Target, a Bet v I/Major latex protein domain-containing protein from Pentapetalae: MALTGKLETETEIKAPADKFFKIFRSQAHHLPNICSDKIHKIEVHEGDWETQGSVKHWSLTVGENSESIKETVDQIDEENRSITFKVLDGEVLKDYKSYKFTTQAIPKGEGCLVIWTIEYEKASEGGPDPHNCLEFSVNITKDIESHLLNA

Starting minibinder, 69 residues: VGEYYFKTEAAVEKYYLKKLEKLLRKYLDEGMSPEEFERKAAEAFEDYLDDLAMLRLYLRKKAEEERRQ

In silico complex, binder last:
């Protein structure tokens, strides 16, 4: 039974891996200004902007829909510039029993390769794959690239 | 314009001074090398400058948005 799934995408950007990773590692509060049409607000509910286990609430527009998620920082891999967030609450959990997303930045020349991974368990066998969420991740990656190259 | 966590330059300063205080305690109490302390202090200062720049950008954009109304 294939209720468990994984989607992954790669986006090559010209910004350095360390700077991309830092946005999610400790500077997520910059995102509402970097990606203002997509990420409207992020609030710290528990912890802070950088500690594993911190809990944050996000107000988003995904496609044309206003959505929110609550996530916790599940895993931080500083050496590999990878960070994983586990969704605790939000509209996405209507379709999924579990939902995690990971971003990793791999140095490549002057820039980096950004890998987004969504790992999920569907709530029901006929449920959707989260392609719209993966597309959202690619779009914010390009906004972040533009920000980092113009800063 | 999206929301920004810090509302004032004083809030940014307070946040990073608290981080520097914690770093100094680790240096003095936990055997951190002077080289590691210097590197981490420089990083905290760079992050402080990043947040100041973002706050100033946010405030300018917010002021422009209010003028359009």
């Amino acid at each position: 039974m294939a209720l468990t799934g994984k989607l992954e995408t790669e986006t090559e950007i010209k910004a350095p891996a360390d700077k991309f990773f830092k946005i999610f590692r400790s500077q997520a509060h910059h995102l509402p200004n970097i990606c203002s049409d997509k990420i409207h607000k992020i609030e710290v509910h528990e912890g802070d902007w950088e500690t594993q286990g911190s809990v944050k609430h996000w107000s988003l527009t995904v496609g044309e829909n206003s959505e929110s998620i609550k996530e916790t920082v599940d895993q931080i891999d500083e050496e590999n510039r990878s960070i994983t967030f586990k969704v605790l609450d939000g509209e996405v959990l209507k379709d999924y029993k579990s939902y995690k997303f990971t971003t990793q930045a791999i140095p490549k020349g002057e820039g980096c390769l950004v890998i987004w991974t969504i790992e999920y368990e569907k709530a029901s066998e006929g449920g959707p794959d989260p392609h719209n969420c993966l597309e959202f991740s690619v779009n914010i990656t390009k906004d972040i690239e533009s920000h980092l190259l113009n800063a | 314009v999206g929301e920004y966590y810090f509302k004032t330059e004083a809030a940014v300063e307070k946040y990073y001074l608290k981080k520097l205080e914690k770093l100094l305690r680790k240096y003095l109490d936990e055997g951190m090398s002077p080289e590691e302390f210097e590197r981490k202090a420089a990083e905290a200062f760079e992050d402080y400058l990043d947040d100041l720049a973002m706050l100033r950008l946010y405030l300018r954009k917010k002021a422009e948005e209010e003028r359009r109304q």

The site centered on a helical stretch of the target containing K22, Q27, H29, H30 and N33, flanked by strand residues H40 and K41 and loop residues W49 and E50. The binder engaged it through its N-terminal loop, its second helix and K19 of its first helix. All structures and binding effects were computed with a model, and none was measured.

The first mutant combined Y16F and D47N. Binder Y16, in helix 1, had no steady target contact, while D47, in helix 2, formed a salt bridge with target K22. Predicted binding was greatly improved, and the mutant became the current lead. N47 hydrogen-bonded to target Q27, binder D50 took up the salt bridge with target K22, and the backbone of binder E3 gained a bond to target N33. F16 stayed off the target, so any contribution from it was probably indirect. This mutant alone could not separate the two changes.

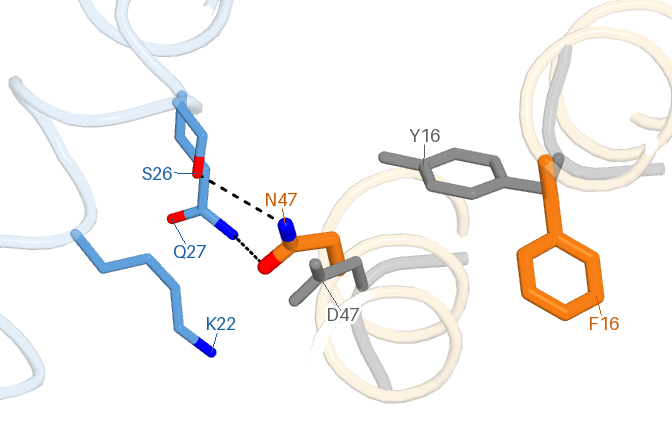
D47N and Y16F with target K22, S26 and Q27, showing old side chains in gray, new ones in orange and target residues in blue. Here and below, any dashes link polar atoms that lie close in one sampled model; some don't hold up in repeat predictions, and the text doesn't count them.

Y4Q replaced a binder loop tyrosine that lay against target H29 and H30 and hydrogen-bonded to the latter. The change was predicted to be damaging and was dropped. Q4 bonded to target N33 instead, and neighboring E3 lost its backbone bonds to target N33 and H40. The aromatic ring probably both covered the histidines and held the loop in place.

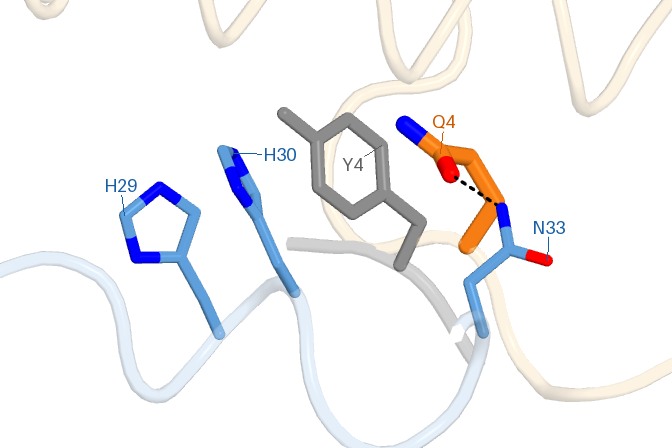
Y4Q with target H29, H30 and N33.

L24R altered a helix 1 residue that had no persistent contact with the target. Predicted binding was essentially unchanged, and the current lead stood. The arginine also stayed clear of the target, consistent with a position outside the interface.

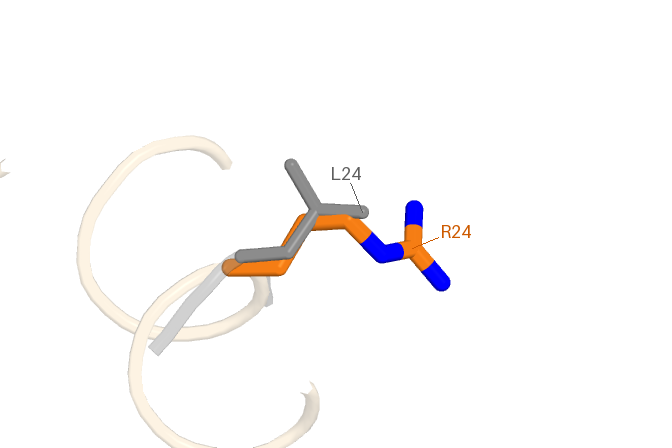
L24R, with no target residue near enough to be drawn.

E46D shortened a helix 2 side chain that only grazed target K22. It was predicted to be tolerated but was not adopted. Aspartate kept the charge and the same marginal contact, which likely explained the small effect.

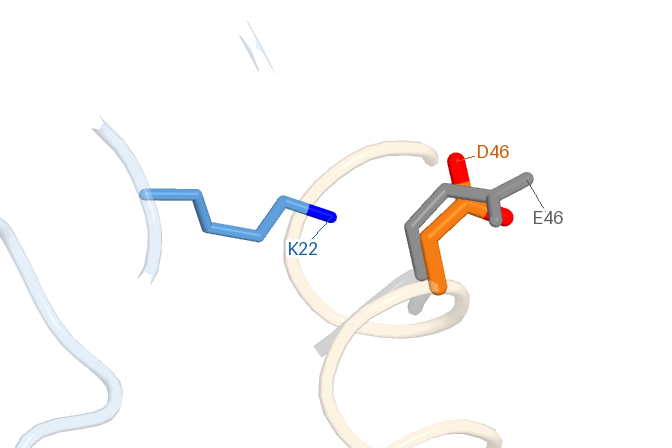
E46D with target K22.

Y5P removed a binder loop ring that rested on target H29 and W49. This change was predicted to be advantageous and joined Y16F and D47N in the current lead. P5 still packed against target H29, though no longer against W49, and the backbone of binder G2 gained a hydrogen bond to target N33. Proline restricts backbone rotation and may have favored the loop's bound shape.

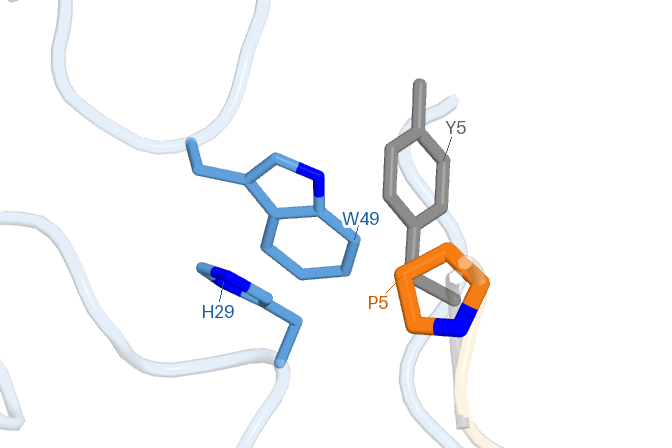
Y5P with target H29 and W49.

D50M and D51A together removed neighboring carboxylates from helix 2. D50 had paired with target K22 and hydrogen-bonded to Q27, while D51 had bonded to target H29 and H30. Predicted binding was sharply reduced, and the mutant was discarded. The model could not place it reliably on the target. Neither nonpolar replacement could supply the lost polar interactions, although their separate costs were unresolved.

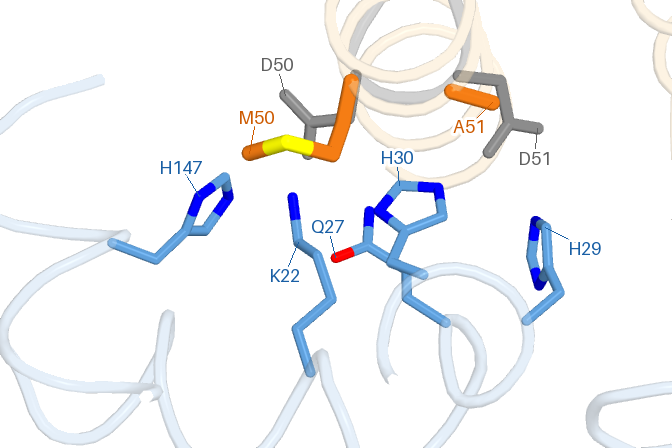
D50M and D51A laid onto the earlier design's pose, with target K22, Q27, H29, H30 and H147.

D51Q changed only the aspartate bonded to target H29 and H30. It was predicted to be severely damaging and was rejected. No dependable binding pose emerged. Glutamine can form hydrogen bonds but is longer and neutral, suggesting that the histidines favored aspartate's reach, its charge or both.

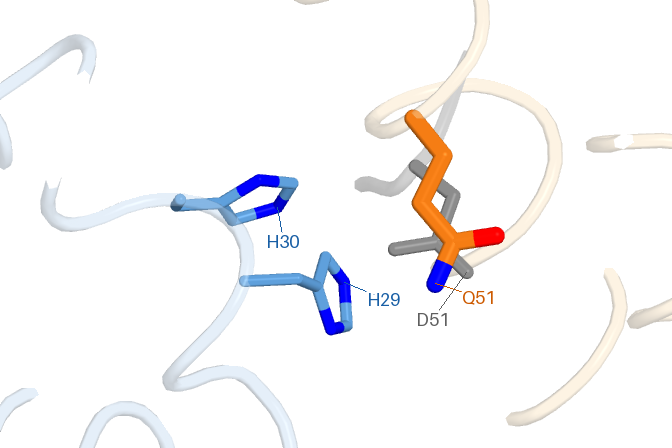
D51Q with target H29 and H30.

K61L replaced a helix 2 lysine that hydrogen-bonded to the backbone of target N33. The mutant left predicted binding about the same, and the current lead was retained. Leucine merely brushed that asparagine, so the lysine's bond appeared dispensable.

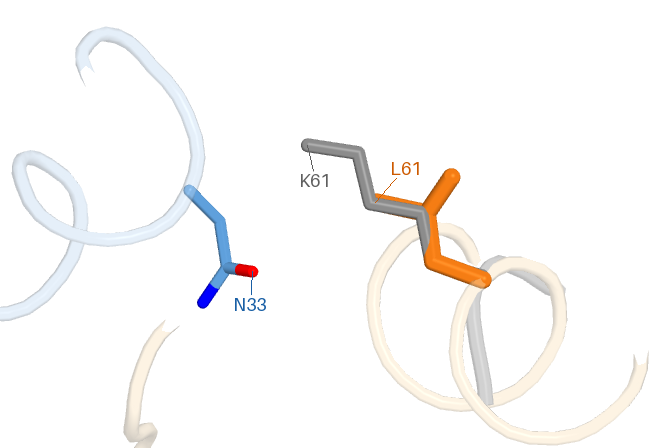
K61L with target N33.

E3M altered a binder loop residue that lay against target K41 and bonded through its backbone to target N33 and H40. The substitution was predicted to be tolerated and was not carried forward. Methionine preserved those interactions and added packing against target E43. The main chain therefore seemed to matter more here than the negative charge.

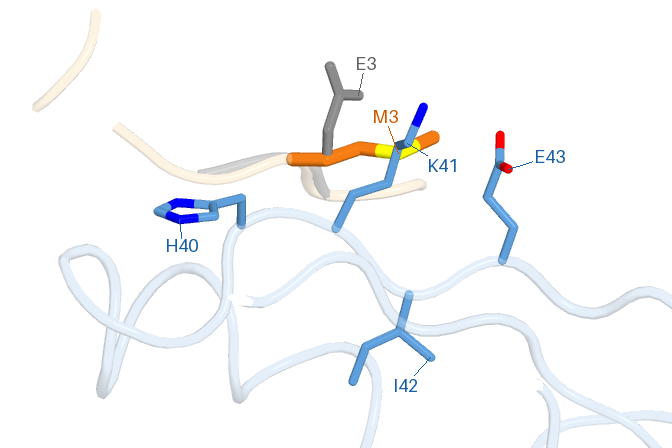
E3M with target H40, K41, I42 and E43.

P5L was paired with M54K. The loop proline had contacted target H29, and the helix 2 methionine had nestled against target H30, N33 and I34. Predicted binding was greatly reduced, so neither change was kept. The mutant's position on the target was uncertain. A looser loop or a charge forced into a partly nonpolar patch could each have been responsible.

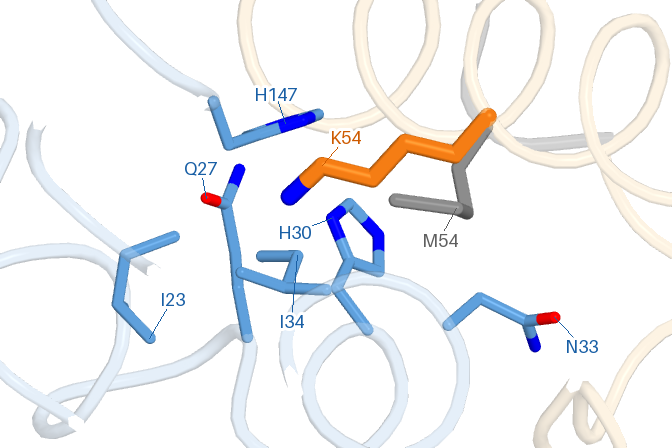
M54K laid onto the earlier design's pose, with target I23, Q27, H30, N33, I34 and H147.

D51S put a small hydroxyl in place of the carboxylate that bridged target H29 and H30. The change was predicted to be highly damaging and was set aside. Serine bonded to target H29 but not H30, and binder N47 lost its bond to target K22. New contacts from binder Y4 to target H30, and from binder K19 to target D48 and E50, did not compensate. As with glutamine, a neutral polar group appeared to be a poor substitute for aspartate.

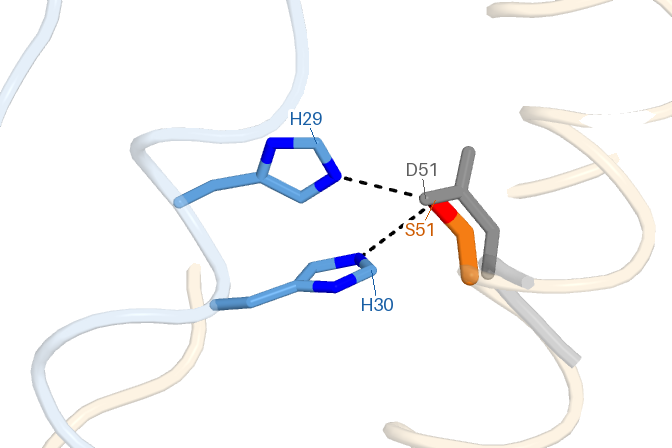
D51S with target H29 and H30.

D51S was then combined with Y58N, changing both the histidine-binding aspartate and a helix 2 tyrosine in faint contact with target N33. Predicted binding fell far below that of the current lead, which stayed in place. N58 hydrogen-bonded to target N33, but the backbones of binder G2 and E3 lost their bonds to it, and S51 again reached only target H29. Because D51S alone had a large predicted cost, the effect of Y58N remained unclear.

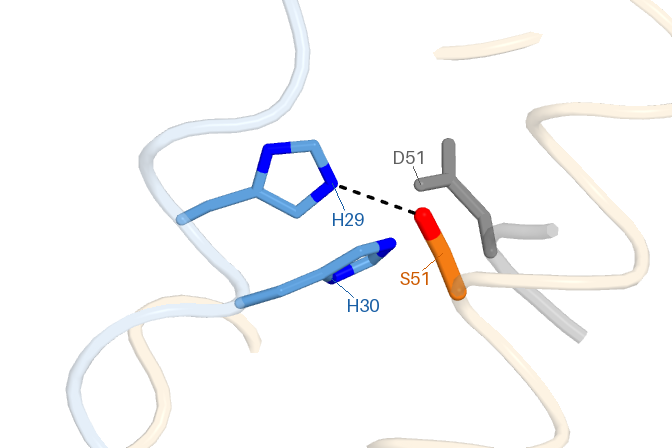
D51S in the double mutant, with target H29 and H30.

E3K and D50W changed the binder loop residue beside target N33, H40 and K41 and the helix 2 aspartate that engaged target K22 and Q27. The pair was predicted to be very damaging and was not kept. No well-defined complex was obtained. Lysine may have been repelled by target K41, while tryptophan added bulk and removed a salt bridge, but neither effect was isolated.

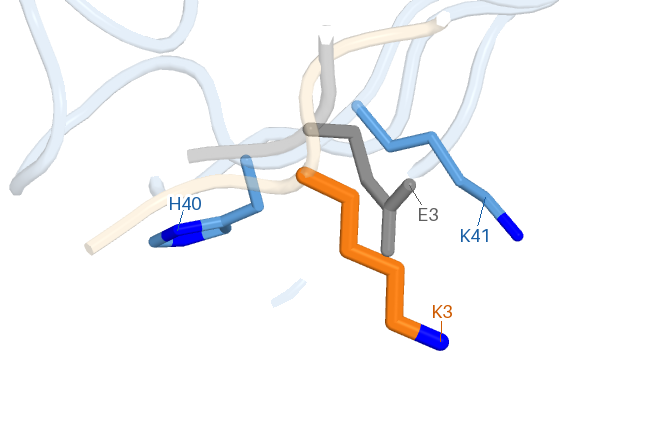
E3K with target H40 and K41.

G2W and F6Y enlarged two binder loop residues. The glycine backbone had bonded to target N33, and the phenylalanine had leaned on target H29. Together they strongly reduced predicted binding and were rejected. W2 spread over target P32, N33, S36 and H40, and Y6 added a hydrogen bond to target W49. However, the backbone bonds from binder positions 2 and 3 to target N33 disappeared, and binder M54 moved off target I34. The added bulk may have displaced the binder from a better fit.

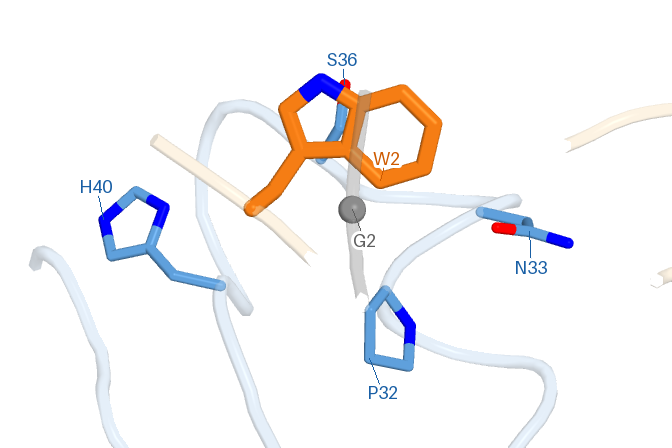
G2W with target P32, N33, S36 and H40.

E46Y and N47P altered adjacent helix 2 residues. E46 had skimmed target K22, and N47 hydrogen-bonded to target K22 and S26 in the current lead. Predicted binding was reduced, and the lead did not change. Y46 made no steady contact, and P47 only grazed target Q27. Proline cannot make asparagine's side-chain bonds and tends to distort helices, although the tyrosine may also have contributed.

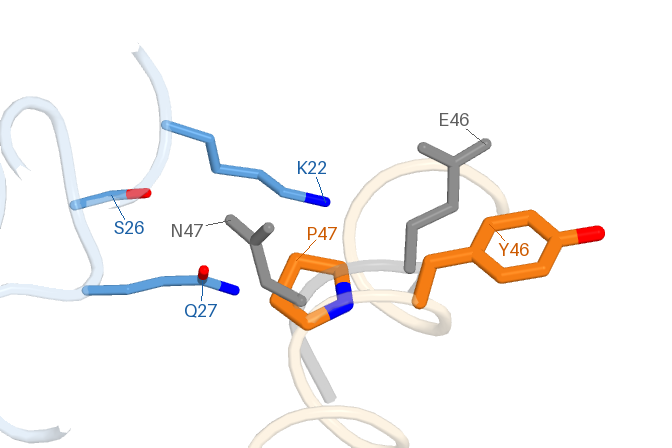
N47P and E46Y with target K22, S26 and Q27.

E3Y was tested with Y4R. Binder E3 had anchored the loop at target N33, H40 and K41, and Y4 had covered target H29 and H30. The combination was predicted to be severely damaging and was dropped. Y3 packed against target P32 and K41 without the former backbone bonds, R4 made only slight contact with target N33, and binder G2 and K61 lost their bonds to that residue. The pattern resembled Y4Q and again suggested a role for the ring at position 4, though E3Y could have shared the cost.

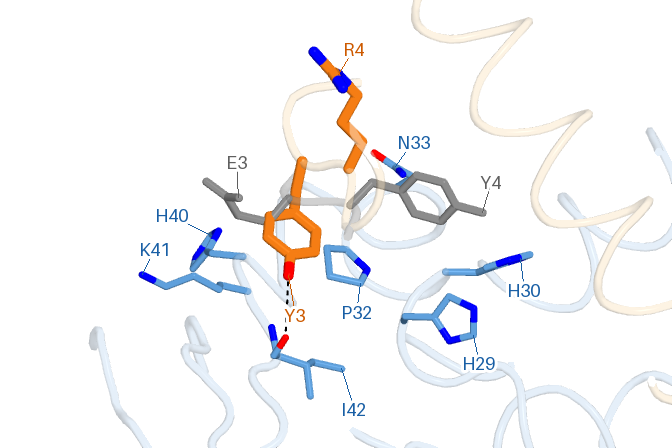
E3Y and Y4R with target H29, H30, P32, N33, H40, K41 and I42.

N47D restored the starting aspartate in place of the asparagine bonded to target K22 and S26. The reversion was predicted to be tolerated, and the current lead was kept. D47 re-formed its salt bridge with target K22, so either polar residue seemed suitable. This pointed to Y16F as the likelier source of the first mutant's gain, although the reversion was made with Y5P present and the contacts of F16 offered no explanation.

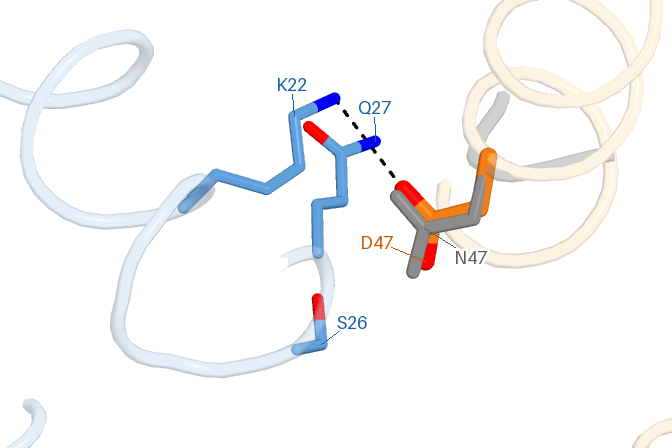
N47D with target K22, S26 and Q27.

The best design overall carried Y5P, Y16F and D47N. Its predicted binding was greatly improved over the start, and its interface was modelled with confidence.

Final sequence: VGEYPFKTEAAVEKYFLKKLEKLLRKYLDEGMSPEEFERKAAEAFENYLDDLAMLRLYLRKKAEEERRQ

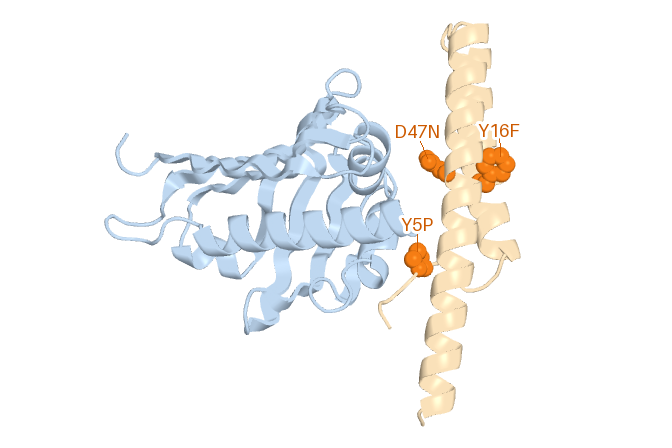
The final complex, with the target in pale blue, the binder in pale orange and side chains that differ from the start as orange spheres.

For this target, the predictions favored a binder that engaged H29 and H30 from both its helix and its loop. The clearest requirement was aspartate at binder position 51, where glutamine and serine were both poor replacements. The loop was best served by tyrosine at position 4, proline at 5 and a backbone able to bond to target N33 and H40, with either glutamate or methionine at 3. Target K22 was well matched by asparagine or aspartate at binder position 47. Binder D50, facing target K22 and Q27, and M54, against target H30, N33 and I34, appeared worth keeping, as did G2 and F6, though each was changed only in combination. F16 also appeared worth keeping despite lying off the interface, while binder positions 24, 46 and 61 accepted the single changes tried. The predictions argued against removing the central carboxylates, losing the ring at position 4, placing proline at 47, or adding bulk to the loop at the expense of its backbone bonds.